The target is a lipoprotein from Desulfosarcina; the sequence used may be only one domain of it. The binder is a 69-residue minibinder.

Target sequence: MRVGFLASTYGKPLYAFWILITLFVCGCATTHPDIHPVSGFGDIAWQAPLSGVKDLSLLPKGGGQWKWAVRDKDPLMVGQVPVDKIEYIFIDDAFAGVDVDFSGYKNLSLLIRDLKDAFGVPTINNSSIKMMVWKPEGTTVMLRYYSKLNSGEMKYILDNVIK

Starting binder: MKKKKRILLKLKEMLEDLPEIVKLVKDIGKKVDNKDDLKLIKILLIFFWKKFKDLEKDYYDLDDDDDDD

Backbone model:
């Protein structure tokens, strides 16, 4: 019988080619920051030292123990939501939060859905100023929208680094 | 001066929201029964202040001839 364990009998160049294409696509998709940052944001772990994070450029703002940075060639995605800017916040040179700028009610609606799916009912939901706040374990997440400018911000901050 | 005007409009919207933000902080303060509520008040005030200062810096860093780009 020619039934052997021939995993590479046929289609190996075709399957290998498709597997390689799939791996490239999956690899790119897995680099986007998750809306549910359990251990950090993107590939940056919470509390990671500023000196240990590659491809950051410090912004000329902040003061005292607070520093803001942007990431070189940031894909500017949170989950599947395109955003305008992601600023990385370091407190005492340890990764402590993010400040995300985004535009448009479509992206607002997607972020609200993703945050509700991740964290449930917001602890603050103030429609007068379009502000929602969640307190997942050890973290404060705020979403604000400025209707006149059709733009918004989403902020994460670790609670225990705020003294 | 389109970029400066956009910054001023955002600052205006933030300031128009201030009475409701103060009310929100007061409502949390009436119910403060643990350290997490105090931390939340502090974080909200820090977020508001830092955003205001960031916009103020951007406004003054722009000259009138930078608003088209």
């Amino acid at each position: 019988m020619r039934v052997g364990f021939l995993a590479s009998t046929y289609g190996k160049p075709l399957y290998a080619f498709w597997i390689l294409i799939t791996l490239f696509v999956c690899g790119c998709a897995t680099t986007h920051p998750d809306i549910h940052p359990v251990s950090g944001f993107g590939d940056i772990a919470w509390q990671a030292p500023l000196s240990g994070v590659k491809d950051l450029s410090l912004l000329p703002k902040g003061g005292g123990q607070w520093k803001w940075a942007v990431r070189d060639k940031d894909p500017l995605m949170v989950g599947q939501v395109p955003v305008d800017k992601i600023e990385y916040i370091f407190i005492d040179d340890a990764f402590a939060g993010v400040d995300v700028d985004f535009s448009g009610y479509k992206n607002l609606s997607l972020l609200i859905r993703d945050l509700k799916d991740a964290f449930g009912v917001p602890t603050i939901n103030n429609s007068s100023i379009k502000m929602m706040v969640w307190k997942p374990e050890g973290t404060t997440v705020m979403l604000r929208y400025y209707s006149k400018l059709n733009s918004g911000e989403m902020k994460y901050i670790l609670d225990n680094v705020i003294k | 001066m389109k970029k400066k005007k956009r910054i001023l409009l955002k600052l205006k919207e933030m300031l128009e929201d201030l009475p409701e933000i103060v009310k929100l902080v007061k409502d949390i303060g009436k119910k403060v029964d643990n350290k997490d509520d105090l931390k939340l008040i502090k974080i909200l005030l820090i977020f508001f202040w830092k955003k205001f200062k960031d916009l103020e810096k951007d406004y003054y860093d722009l000259d009138d001839d930078d608003d088209d780009d």

The structures are computed models, and whether each mutation strengthened, weakened or preserved binding was likewise judged by computation, not measured.

## Step 1: K10→L, E13→T, L44→G, K51→R

Together, these four mutations were predicted to be severely damaging, so the starting design remained the running best. In that design, two of the binder's residues on helix 1 met the target's edge: K10 lay against L149, and E13 touched Y146 and K148 while its side chain hydrogen-bonded to the backbone of S147. On helix 2, L44 grazed I124, M131, V133 and M142, and K51 formed salt bridges with D101 and E153. The model could not place the new version reliably. Glycine tends to loosen helices, so L44→G may have contributed, but the set cannot be separated.

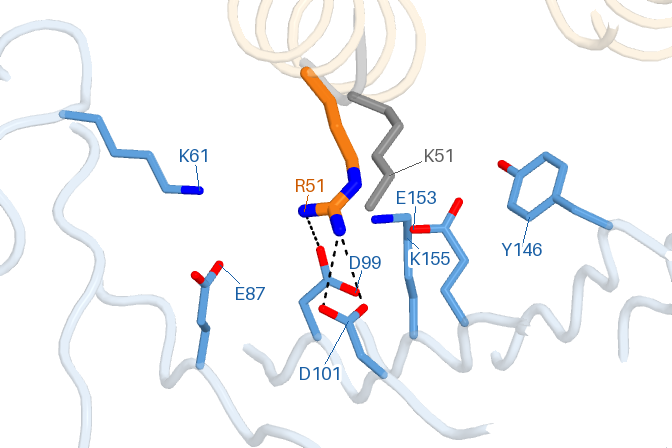
Close-up of binder mutation K51→R, with the old side chain in gray, the new one in orange and target residues including D101, E153 and K155 in blue. Only one of the repeated predictions is pictured each time, with dashes for its possible hydrogen bonds; the discussion ignores those that don't recur across predictions.

## Step 2: R6→F, M14→V, E20→T, K50→T

Predicted affinity fell sharply, and the starting design was kept again. The binder's E20, on helix 1, had hydrogen-bonded to the target's N126 and rested against S128 and I129. M14 had covered Y146, K50 on helix 2 had covered W66 and W68, and R6 had only grazed L149. No reliable placement emerged for the new version. Threonine is shorter than glutamate and uncharged, so position 20 may have lost its hold on N126, though any of the four could be responsible.

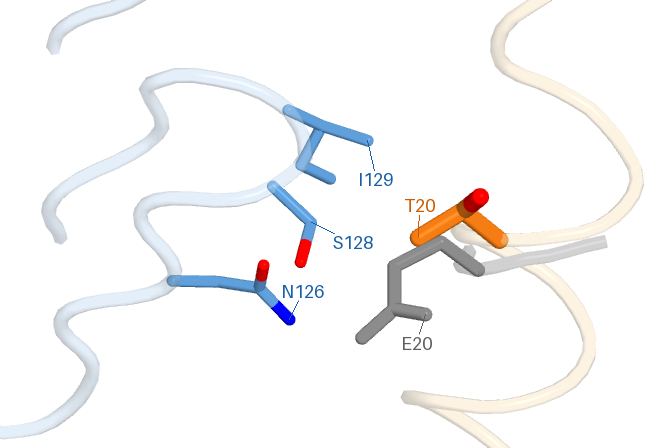
Close-up of binder mutation E20→T beside the target's N126, S128 and I129.

## Step 3: K10→Q, E13→Q, I21→L, I28→V

This set was predicted to be advantageous and became the running best. All four positions are on the binder's helix 1. Q10 kept L149 and added the target's Y146. Q13 kept Y146 but gave up K148 and the hydrogen bond to S147's backbone. L21 still made only light contact, now with I129 and M131, while V28 lost its slight touch on I124. Nearby, the unchanged R6 gained a side-chain hydrogen bond to L149's backbone. Glutamine is uncharged but still polar, which may suit this mixed edge; the contacts do not show which mutation mattered.

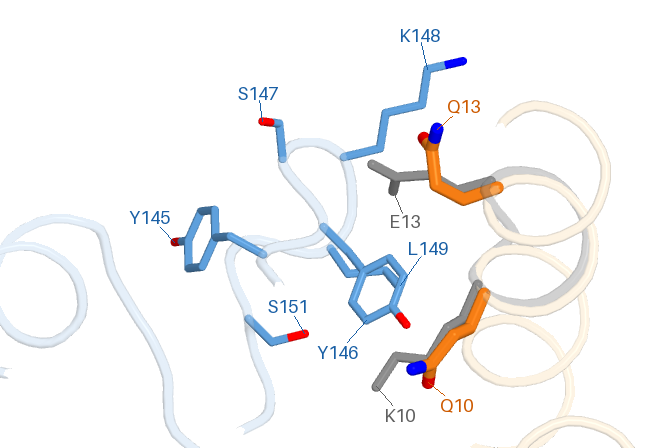
Close-up of binder mutations K10→Q and E13→Q near the target's Y146, K148 and L149.

## Step 4: R6→P, M14→F, D17→E

The new version was much less likely to bind, by the model, and the design from step 3 stayed in place. On the binder's helix 1, P6 lost R6's hydrogen bond to L149's backbone and kept only a light touch on that residue. F14 lost steady contact with the target's Y146. E17, by contrast, preserved both the salt bridge with R144 and the contact with I129. Proline fits poorly within helices, a plausible source of trouble, but M14→F changed at the same time.

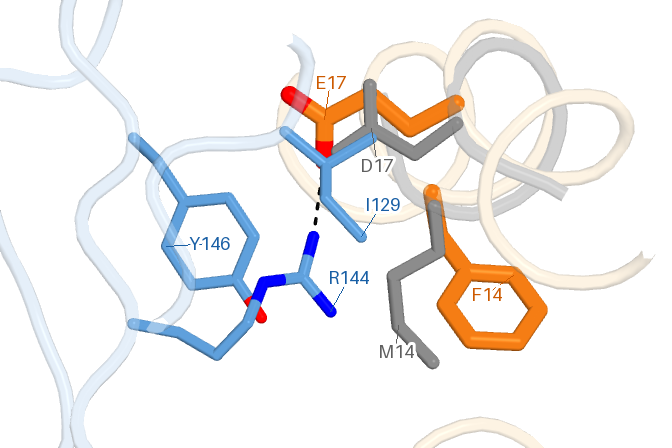
Close-up of binder mutations M14→F and D17→E near the target's I129, R144 and Y146.

## Step 5: L24→E, K39→A, F48→Y

By the score, this trio was superior, and it became the running best. On the binder's helix 1, E24 stayed against the target's I124 and N126, reached M131 and gained a hydrogen bond to N126. On helix 2, A39 gave up K39's side-chain hydrogen bonds to the backbones of D159 and I162, keeping only contact with D159. Position 48 had no steady target contact before or after. A polar side chain probably suits N126 better than leucine did, although the three mutations were not tested apart.

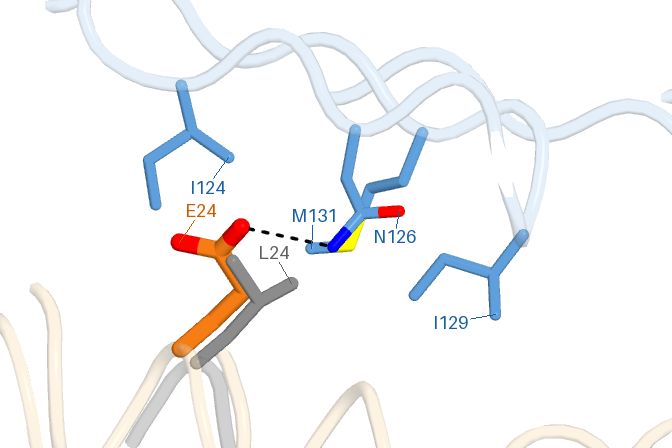
Close-up of binder mutation L24→E near the target's I124, N126 and M131.

## Step 6: A39→E

This single mutation was predicted to be neutral, so A39 was retained. On the binder's helix 2, alanine had simply touched the target's D159. Glutamate also reached N160 and hydrogen-bonded to its backbone, but it brought a second negative charge close to D159. The new hydrogen bond may have been offset by that repulsion.

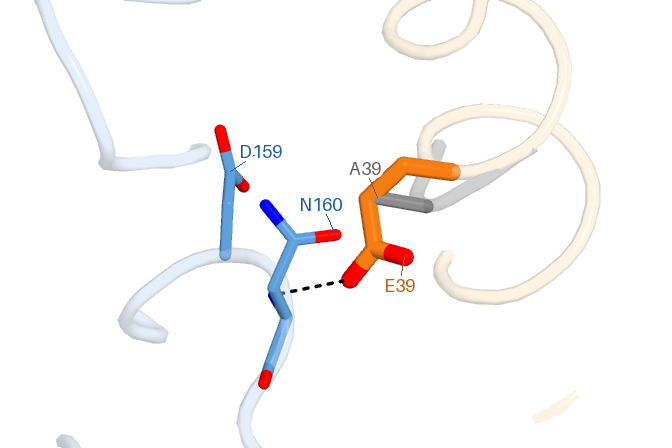
Close-up of binder mutation A39→E beside the target's D159 and N160.

## Step 7: Q13→Y

Tyrosine was predicted to be tolerated at this helix 1 position, with no real change in affinity, and the running best kept Q13. The binder's glutamine had touched only Y146 on the target; the larger tyrosine also covered K148 and L149. That extra contact brought no predicted gain, and the contacts do not show why.

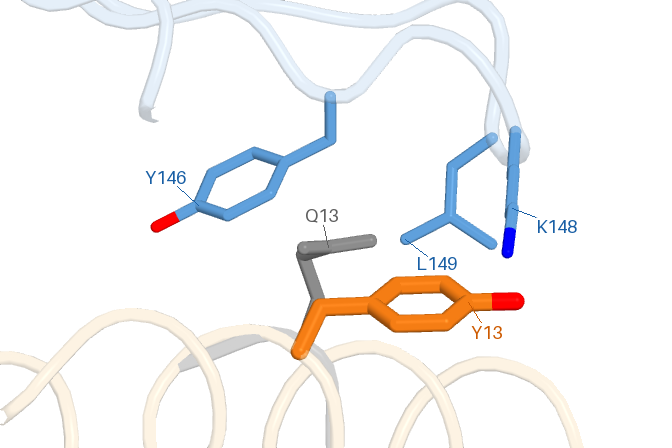
Close-up of binder mutation Q13→Y near the target's Y146, K148 and L149.

## Step 8: L40→T, K50→I, D54→E

Predicted affinity decreased, and the design from step 5 was kept. All three positions are on the binder's helix 2. T40 gained a hydrogen bond to the target's K135 but lost L40's light contacts with I124, V133 and T140. I50 touched W68 as well as W66. E54 kept the salt bridge with K61 but also sat near the like-charged E87. The unchanged F47 lost its contact with W66. Threonine's smaller, more polar side chain may have weakened a greasy patch, but the blame cannot be assigned.

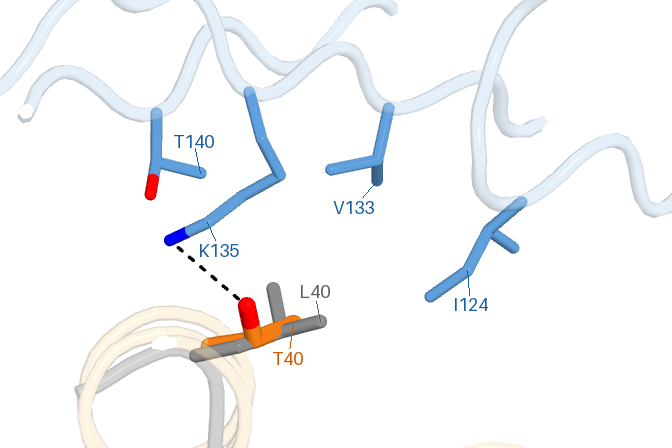
Close-up of binder mutation L40→T near the target's I124, V133, K135 and T140.

## Step 9: R6→M, D36→T, K42→M, K50→F

The set was predicted to be strongly damaging, leaving the running best unchanged. M6, on the binder's helix 1, still touched the target's L149 but lost R6's hydrogen bond to its backbone. On helix 2, T36 lost the hydrogen bond between the binder's backbone and K135, and M42 lost K42's side-chain hydrogen bond to I162's backbone. F50 touched both W66 and W68, where K50 had touched only W66. Losing several polar contacts at once probably outweighed the added aromatic contact.

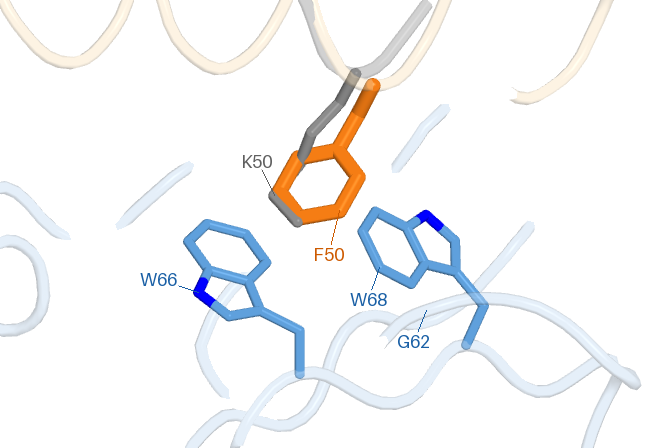
Close-up of binder mutation K50→F near the target's W66 and W68.

## Step 10: K51→D

This mutation, tested alone, was predicted to be advantageous and became the running best. On the binder's helix 2, K51 had formed a salt bridge with the target's E153. D51 formed one with K155 instead, while sitting close to two like charges, D99 and E153. Swapping one salt bridge for another does not plainly explain the gain, especially with those acidic neighbors.

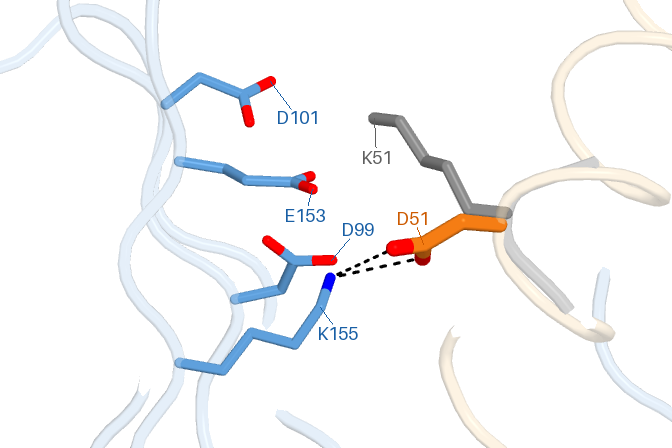
Close-up of binder mutation K51→D among the target's D99, D101, E153 and K155.

## Step 11: D17→K

Reversing this charge was predicted to be severely damaging, and D17 stayed. On the binder's helix 1, aspartate had formed a salt bridge with the target's R144 and rested against I129. With lysine there, the model no longer gave a dependable placement. The likeliest reason is that lysine cannot replace that salt bridge and would set a positive charge against R144.

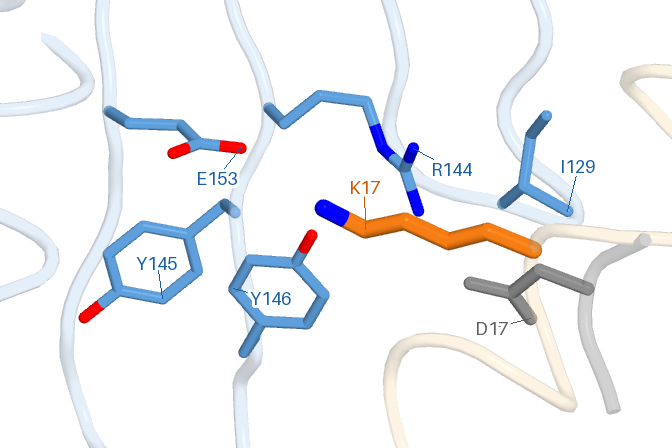
Binder mutation D17→K, laid onto the earlier design's pose, near the target's I129 and R144.

## Step 12: L44→V, F47→M, D54→W

By the score, the trio was neither superior nor inferior, so the design from step 10 was retained. On the binder's helix 2, V44 moved from the target's M131 to V133 and M142. M47 kept W66, K155 and I157, gained M142, and lost I89 and I162. W54 still covered K61 and added G62, but gave up D54's salt bridge. Positions 44 and 47 stayed hydrophobic, which may be why the set was tolerated.

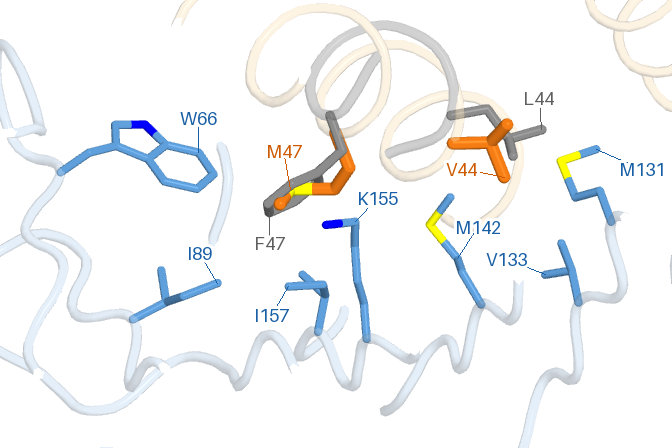
Close-up of binder mutations L44→V and F47→M near the target's W66, M131, M142 and I157.

## Step 13: L44→V

Tested alone, this mutation was also predicted to be tolerated, with no gain to carry forward. On the binder's helix 2, valine exchanged leucine's contact with the target's M131 for one with M142. Both side chains are hydrophobic and similar in size, which probably explains the small effect.

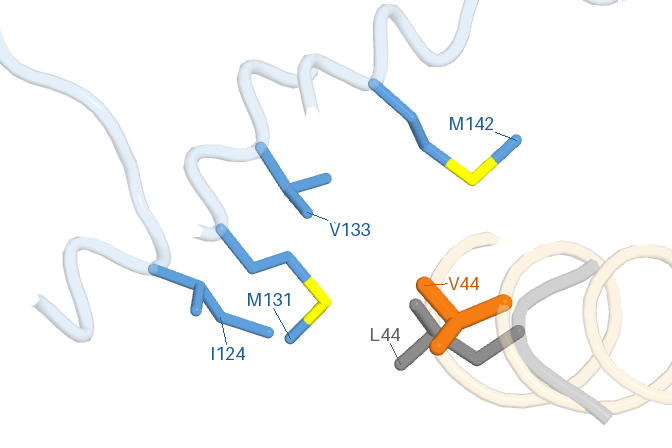
Close-up of binder mutation L44→V near the target's I124, M131, V133 and M142.

## Step 14: I46→T

Predicted affinity held steady, and the running best kept I46. On the binder's helix 2, threonine touched the same two target residues as isoleucine, W66 and I162. Its similar size may have preserved those contacts despite its greater polarity.

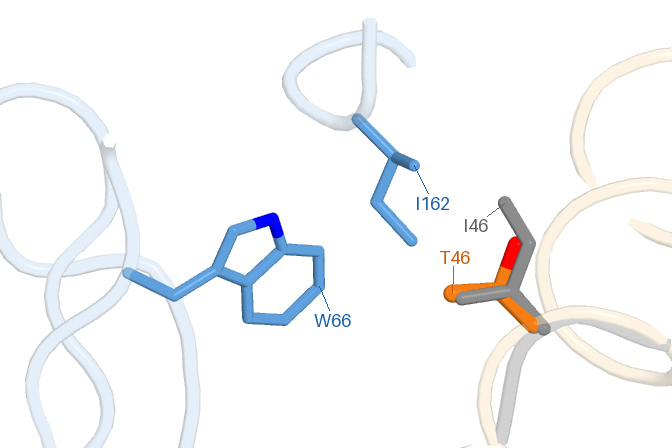
Close-up of binder mutation I46→T beside the target's W66 and I162.

## Step 15: E24→W, A39→N, D51→Y, D54→E

The model rated this version far less likely to bind, and none of its mutations was adopted. Before the change, the binder's E24 hydrogen-bonded to the target's N126, A39 touched D159, D51 paired with K155, and D54 paired with K61. The new version had no dependable placement. Tryptophan and tyrosine are bulky and uncharged, so they may have disrupted the first and third of these sites, but the four effects cannot be separated.

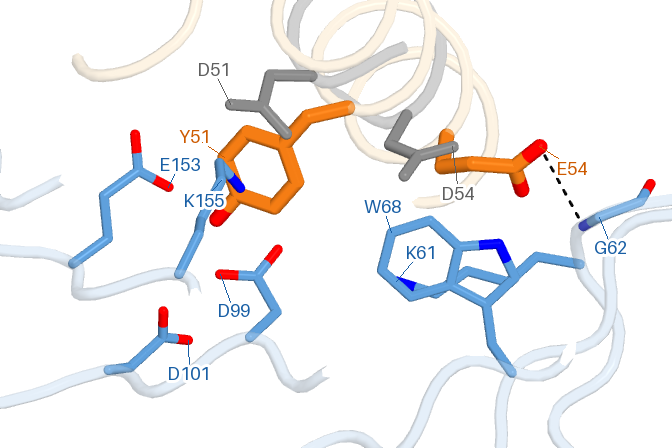
Close-up of binder mutations D51→Y and D54→E near the target's K61, E153 and K155.

## Step 16: E24→T, D36→W, I43→M, I46→F

This combination was predicted to be inferior, so the running best stood. On the binder's helix 1, T24 kept the hydrogen bond to the target's N126. On helix 2, W36 lay against K135, M43 added I162 to T140 and I157, and F46 kept W66 and I162. Elsewhere, L9 lost K148, A39 lost D159, and K42 lost its hydrogen bond to I162's backbone. Bulkier side chains may have shifted the fit, but the contacts do not single one out.

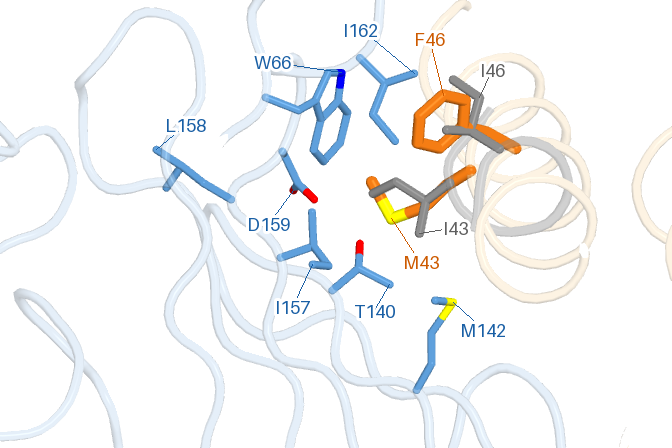
Close-up of binder mutations I43→M and I46→F near the target's W66, T140, I157 and I162.

## What this target wants from a binder

The overall best was the design from step 10, predicted to be far superior to the start.

Final binder: MKKKKRILLQLKQMLEDLPELVKEVKDVGKKVDNKDDLALIKILLIFYWKDFKDLEKDYYDLDDDDDDD

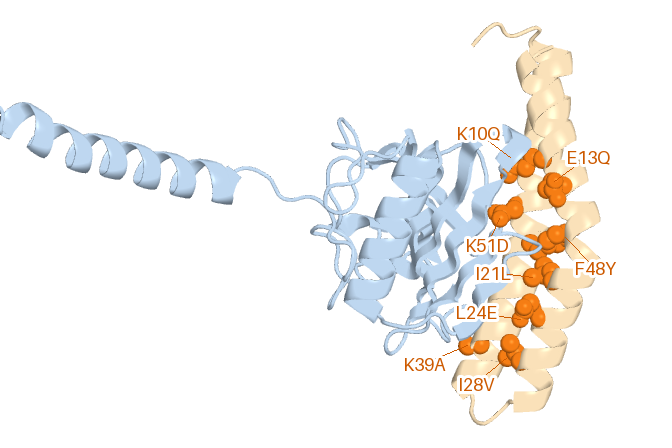
The whole final complex, with the target in pale blue, the binder in pale orange and the side chains that differ from the start as orange spheres.

The predictions favor a two-helix binder with charges placed to match the target. On helix 1, position 17 needs an acid facing the target's R144; lysine there is the clearest thing to avoid. Glutamate at 20 and 24 suits N126, though the evidence comes from grouped mutations. Arginine at 6 holds L149's backbone, and both sets that replaced it scored much worse.

On helix 2, aspartate at 51 is favored over lysine, with K155 as its partner. Hydrophobic side chains at 43, 44 and 47 suit the surface around M131, T140 and I157. Valine works as well as leucine at 44, while glycine appeared only in a failing set. K42 contributes a hydrogen bond to I162's backbone, and D54 a salt bridge with K61, although tryptophan at 54 was tolerated in a trio.

Some positions are forgiving: glutamine or tyrosine at 13, alanine or glutamate at 39, and isoleucine or threonine at 46 were predicted to perform alike. More contact is not enough by itself. Isoleucine and phenylalanine at 50 each touched both W66 and W68, yet both belonged to losing sets. The safer course is to keep the polar anchors, keep the helix 2 core hydrophobic, and test bulky replacements one at a time.